# Minibinder mutations against a Bacillota (d)CMP kinase

The target was (d)CMP kinase from Bacillota.

Target sequence: MMFVCIMGDSCTGKSTLAKTLAKRIDAEVMTGKDYLRLAKDERSAEAVFKKKAESASQSNQHLFYVITEKTQLSLVPDQALRILVTASLETIKDRFAKRMGGNLPKPVEQMLERKYGMFEREQYDCRVNTDQDDFETAMSDILEQLQRIEKNQT

Starting binder sequence: GYVRLSGREQLFYLRRLRRALADHGDDYDAVRRELRRTGLLRDLRDVYENERDMFENSEYPDEDWPDEDPEIVKFYYEFMRTMGDLREILRGEQ

The predicted pose of the binder on its target:
């Protein structure tokens, strides 16, 4: 069983990818600071989550972690499969506006522009472009890579 | 009127508004008097007019966005709240 990190800018489709993968393979999905539910204070919750992540190979299901902040990379174990999810800046703006009833305030647009590409320099094993990639091909490639890694961990 | 402001220009004026609100404890009359005295009321009217259609036609978004960057989400909600304060300040100008 694997820890899978899913990272990317806002509105790239990270959660959709994670949920769709979890329908096809047995996986628990954690997003952002969902791990705070694991204990009564943040420091303890982080420690519990880190232990869970480091023990993923001994678990009977995968653990998918959707990152919402760059600082959350410190919770990702070295042996994780890392998926970078991308979309064009234009698509990110359109998706954000759609969640807001079709509107995108100019200051918010500027913040999206400033943060664009913040994960592009991080190490990753798979890259998925939600604008242009065939979704089923991307899913198959991820599943093949997971199977390959699990075989090597026997 | 029809006004074109950059996002940076709008943020500059909205920060001045937030400062005035903090100084006066959300006393809109006191804030309005300060903004008139400093000449910023006209600039803030331009900010409101630039975003009027967006602000007045928006529904307040769902507060639970666990899958988005929390800095962006927080910034969006603060922007919308500040626009509400600005509407009331400008309404009292009449």
């Amino acid at each position: 069983m694997m820890f899978v990190c899913i990272m990317g800018d806002s509105c790239t489709g990270k959660s959709t990818l994670a949920k769709t993968l979890a329908k096809r393979i047995d996986a628990e999905v954690m997003t952002g600071k969902d791990y705070l539910r694991l204990a009564k204070d943040e420091r303890s919750a982080e420690a519990v989550f880190k232990k869970k992540a480091e023990s993923a190979s001994q678990s009977n299901q995968h653990l998918f972690y959707v990152i919402t902040e760059k600082t959350q990379l410190s919770l990702v174990p070295d042996q994780a499969l890392r998926i970078l999810v991308t979309a064009s800046l234009e698509t990110i703006k359109d998706r954000f506006a759609k969640r807001m009833g079709g509107n995108l305030p100019k200051p918010v647009e500027q913040m999206l522009e400033r943060k664009y590409g913040m994960f592009e320099r991080e190490q990753y094993d798979c890259r998925v472009n939600t604008d242009q990639d065939d979704f089923e091909t991307a899913m198959s490639d991820i599943l093949e890579q997971l199977q390959r890694i699990e075989k090597n961990q026997t | 009127g029809y006004v074109r402001l950059s996002g940076r220009e709008q943020l500059f004026y909205l920060r001045r508004l937030r400062r005035a609100l903090a100084d006066h404890g959300d006393d809109y009359d006191a804030v309005r008097r300060e903004l008139r005295r400093t000449g910023l009321l006209r600039d803030l009217r331009d900010v409101y007019e630039n975003e009027r259609d967006m602000f007045e036609n928006s529904e307040y978004p769902d507060e639970d966005w666990p899958d988005e960057d929390p800095e962006i989400v927080k910034f969006y909600y603060e922007f919308m709240r500040t626009m509400g304060d600005l509407r009331e300040i400008l309404r009292g100008e009449q």

All structures and binding changes here came from a computational model judging predicted interfaces, not from measurement.

## 1. E68→W

The binder loop mutation E68→W left predicted affinity about the same, and the starting design remained the parent. Neither version could be placed reliably on the target, so the exchange of an acid for a large aromatic ring could not be interpreted through contacts.

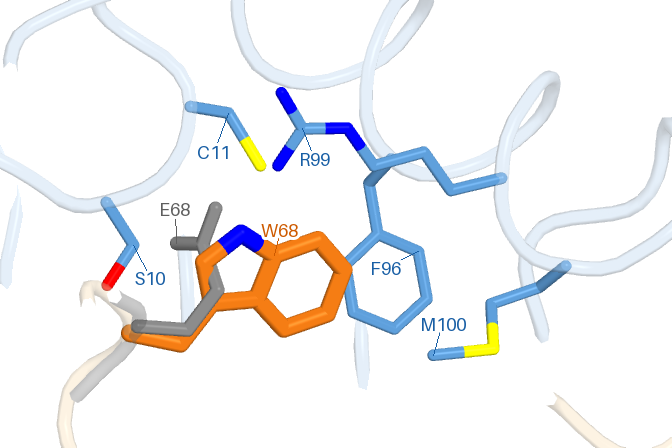
E68→W near target S10, C11, F96, R99 and M100, with the old side chain gray, the new one orange and target residues blue. Only one of the repeated predictions is pictured each time, with dashes for its possible hydrogen bonds; only those that persist from model to model count as bonds in the text.

## 2. G7→P

With G7→P in helix 1, the binder was predicted to bind worse, and glycine stayed. Again, neither docking arrangement was trustworthy. Proline adds bulk and restricts the backbone, either of which may have been unwelcome here.

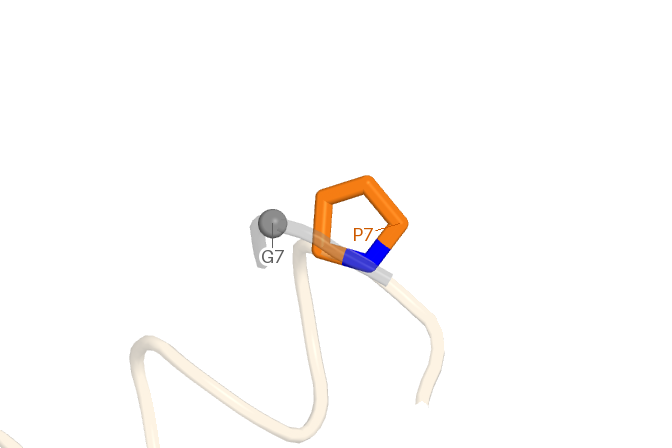
G7→P, with the old binder overlaid on the new pose and no target residue near enough to draw.

## 3. M54→A

Predicted affinity increased with M54→A in helix 3, and this variant became the parent. The previously uncertain complex now had a well-defined arrangement, with binder A54 against target loop residues N103 and P105. The short methyl side chain probably allowed a close approach that methionine had obstructed.

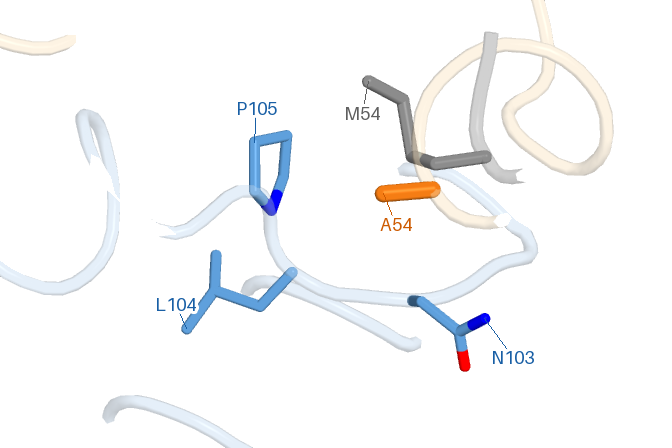
M54→A beside target N103, L104 and P105.

## 4. E68→S

The loop mutation E68→S made little difference to predicted binding and was not kept. Glutamate had touched target S10, C11 and R99, forming hydrogen bonds to S10 and the C11 backbone and a salt bridge to R99. Serine offered only a hydrogen bond to R99. The richer network apparently brought little net benefit, perhaps because burying a charge costs favorable interactions with water.

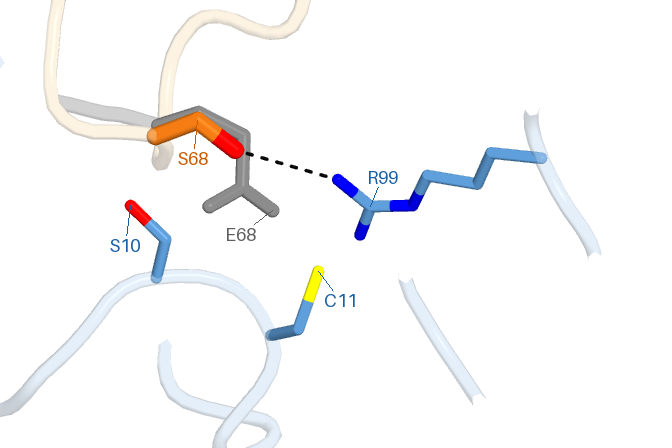
E68→S with target S10, C11 and R99.

## 5. D67→N

Neutralizing the neighboring loop acid through D67→N gave roughly unchanged predicted affinity, so the parent stood. Aspartate had rested against target S15, with a backbone hydrogen bond to target K14, whereas asparagine met target T31. Binder E68 also lost some contacts with target S10, C11 and R99. This stretch of loop seemed able to rearrange at little cost.

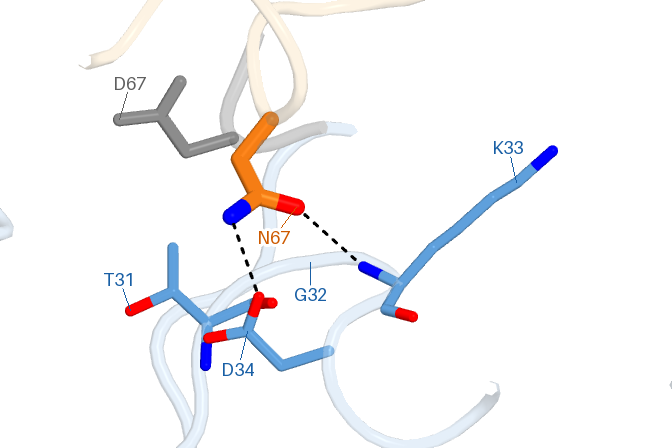
D67→N near target T31, G32, K33 and D34, with the old binder overlaid on the new pose.

## 6. I72→W

I72→W, in helix 4, was predicted to weaken binding and was dropped. Isoleucine had nestled among target F96, M111, L112 and K115, a largely hydrophobic patch. Tryptophan kept these partners and reached target V108, while binder L11 and F79 gained contacts. However, binder E68 lost contacts with target C11 and R99, and binder E71 left target M111. The larger ring may have fitted only by displacing its neighbors.

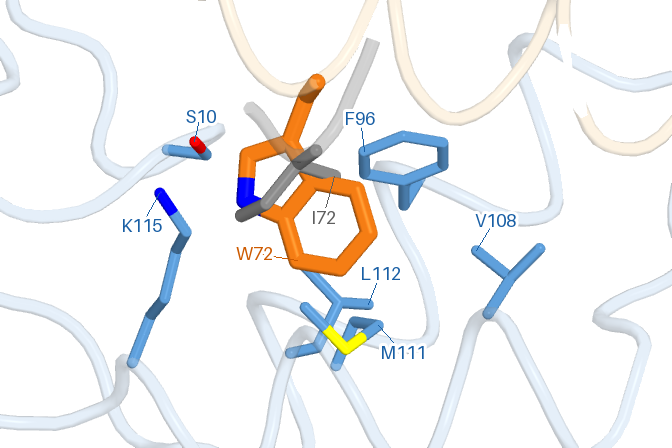
I72→W among target S10, F96, V108, M111, L112 and K115.

## 7. E71→M

This round tested E71→M in helix 4, which was about level with the parent by the score and was not adopted. Glutamate had lain against target M111 and formed a salt bridge with target K115, while methionine merely grazed that lysine. The ion pair therefore appeared dispensable.

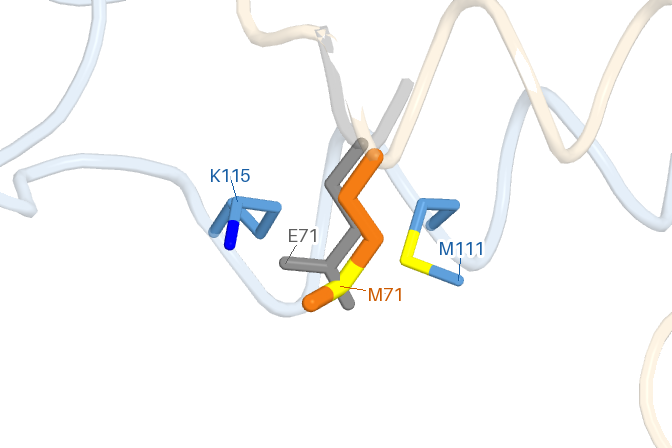
E71→M beside target M111 and K115.

## 8. E51→G

Predicted affinity was lower after E51→G in helix 3, so glutamate was retained. It had leaned on target P105 and K106 and hydrogen-bonded to the K106 backbone, whereas glycine made no lasting contact. Elsewhere, contacts were both gained and lost. Losing the hold on this target loop was a likely cause, possibly compounded by glycine's poor support for helices.

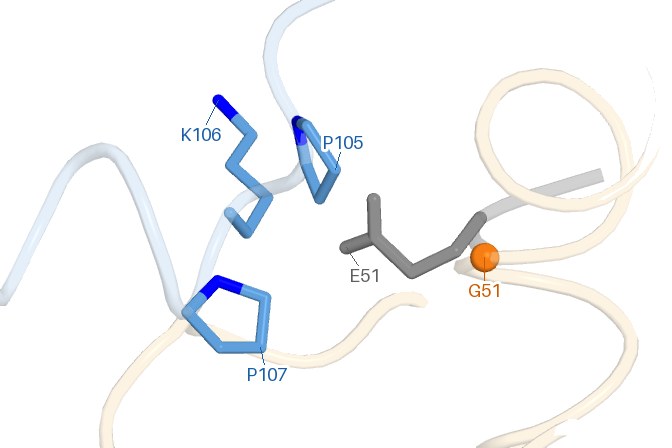
E51→G facing target P105, K106 and P107.

## 9. Y60→P

The loop variant Y60→P was superior by the score and became the parent. Tyrosine had no persistent target partner, and proline only brushed target R99, so direct contact explained little. Elsewhere, binder Q10 reached target P107 and binder E71 formed a salt bridge with target R114, while binder Y76 lost target F96. Proline may have stiffened the loop in a shape suited to the interface.

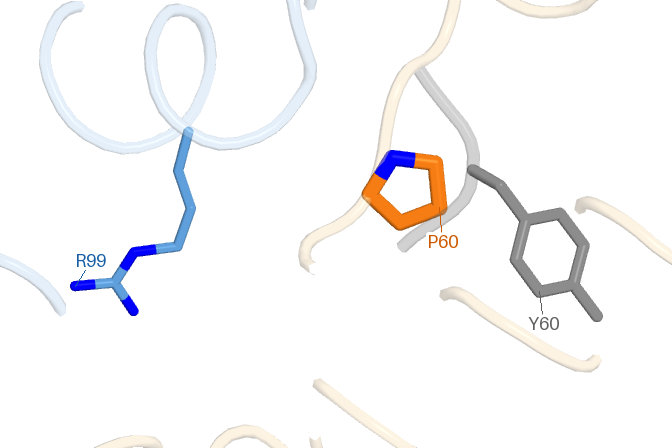
Y60→P near target R99.

## 10. A54→N

A54→N in helix 3 decreased predicted affinity, and alanine stayed. In this parent, alanine touched only target P105. Asparagine added target N103, but binder Q10 separated from target P107 and binder E71 from target M111. Together with the methionine comparison, this suggested that the site suited a very small side chain, even when a larger one touched more of the target.

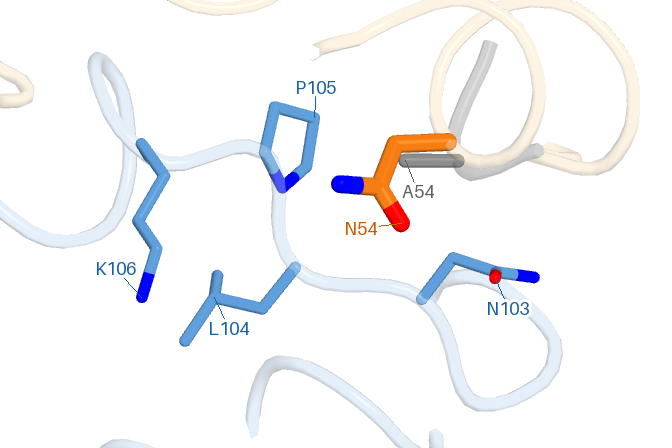
A54→N alongside target N103, L104, P105 and K106.

## 11. E51→Q

The acid-to-amide mutation E51→Q in helix 3 was inferior by the score and was discarded. Glutamine preserved the contact with target K106 and the hydrogen bond to its backbone, but gave up target P105 and P107. Despite gains elsewhere, binder Q10 and F75 also lost target P107, and binder R8 lost its backbone hydrogen bond to target Q110. Both glycine and glutamine removed the P105 contact and a negative charge near K106, so either feature may have mattered.

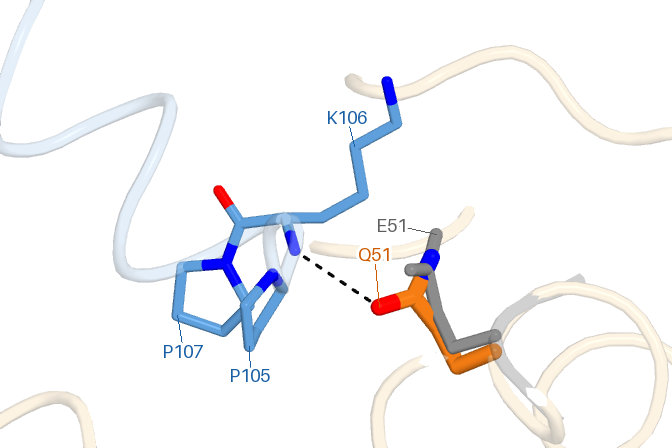
E51→Q with target P105, K106 and P107.

## 12. G7→M

A binder carrying G7→M in helix 1 was predicted to bind far worse, leaving the parent in place. Glycine had sat just within reach of target K106, P107 and Q110. Methionine pressed against P107, while binder R8 lost its backbone hydrogen bond to target Q110, binder Q10 left target P107, and binder E51 left target P105. In keeping with the proline result, there seemed to be little room for a side chain here.

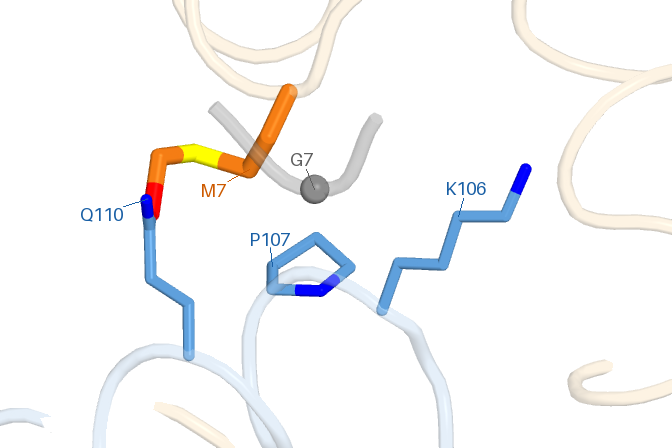
G7→M beside target K106, P107 and Q110.

## 13. D69→P

Predicted affinity decreased sharply with D69→P, in the loop just before helix 4, and the mutation was rejected. Aspartate had lain against target K115 and formed a salt bridge with it, while the proline variant had no dependable placement at all. Loss of the charge pair, an altered backbone at the helix entrance, or both could have been responsible.

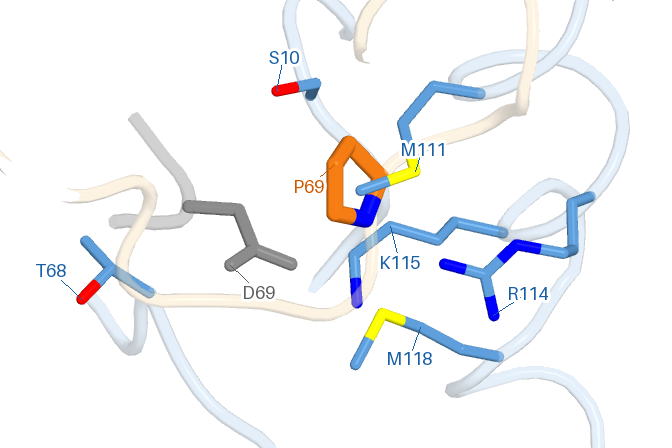
D69→P, with the variant overlaid on the parent's pose, near target S10, T68, M111, R114, K115 and M118.

## 14. I72→Y

In helix 4, I72→Y was predicted to weaken binding greatly and was not carried forward. Isoleucine had contacted target F96, L112 and K115. Tyrosine found no stable partner, and the binder sat differently on the target. As with tryptophan, an aromatic ring probably fitted this patch poorly, and a hydroxyl is also costly to bury among nonpolar groups.

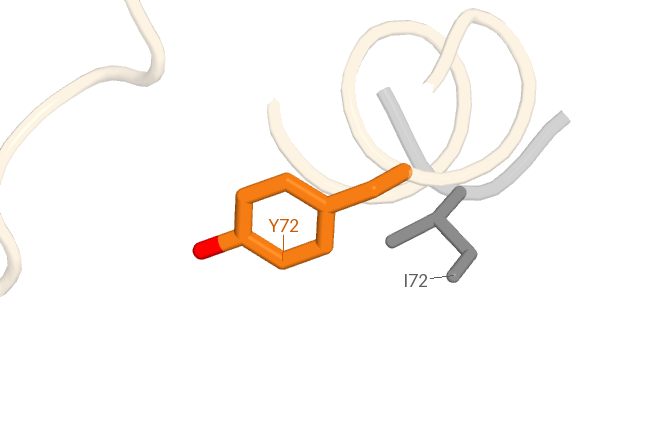
I72→Y, with the old binder superimposed on the new pose and no target residue close enough to show.

## 15. N57→L

Predicted affinity was higher with N57→L in helix 3, and the mutation was kept. Both side chains only skimmed target M100, G101 and N103, and binder E51 lost its contact with target P107, so the contacts did not explain the gain. Leucine favors helices more than asparagine does and may have steadied this one.

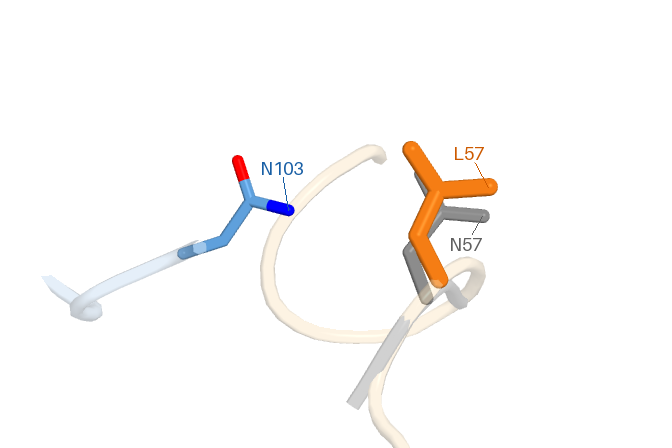
N57→L near target N103.

## The resulting design

The best design overall combined M54→A, Y60→P and N57→L. It had a confidently modelled interface and was predicted to bind far better than the start.

Final binder sequence: GYVRLSGREQLFYLRRLRRALADHGDDYDAVRRELRRTGLLRDLRDVYENERDAFELSEPPDEDWPDEDPEIVKFYYEFMRTMGDLREILRGEQ

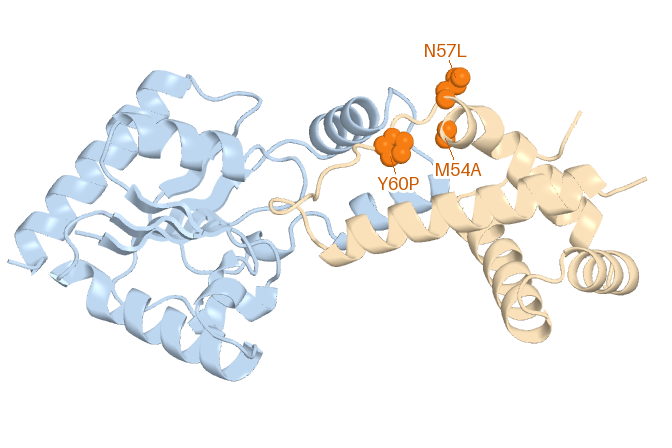
The whole final complex, with the target pale blue, the binder pale orange and side chains that differ from the start as orange spheres.

## What this target wanted from a binder

The predictions favored a hydrophobic face on helix 4, where binder I72, F75, Y76 and F79 covered target residues including F96, P105, P107, V108, M111 and L112. Of these binder positions only 72 was varied, and branched, aliphatic isoleucine was preferred to either aromatic replacement.

Along target N103 to Q110, the predictions favored small binder residues, G7 and A54, together with glutamate at 51 to engage target P105 and K106. Binder D69, paired with target K115, also appeared worth preserving, although only proline was tried in its place. By contrast, binder D67, E68 and E71 each tolerated losing their charge. Binder L57 and P60 helped with little direct contact, possibly by supporting the binder's own shape.

The changes to avoid, according to the predictions, were added bulk at binder positions 7 and 54, aromatic rings at 72, loss of the glutamate at 51, and proline at 7 or 69.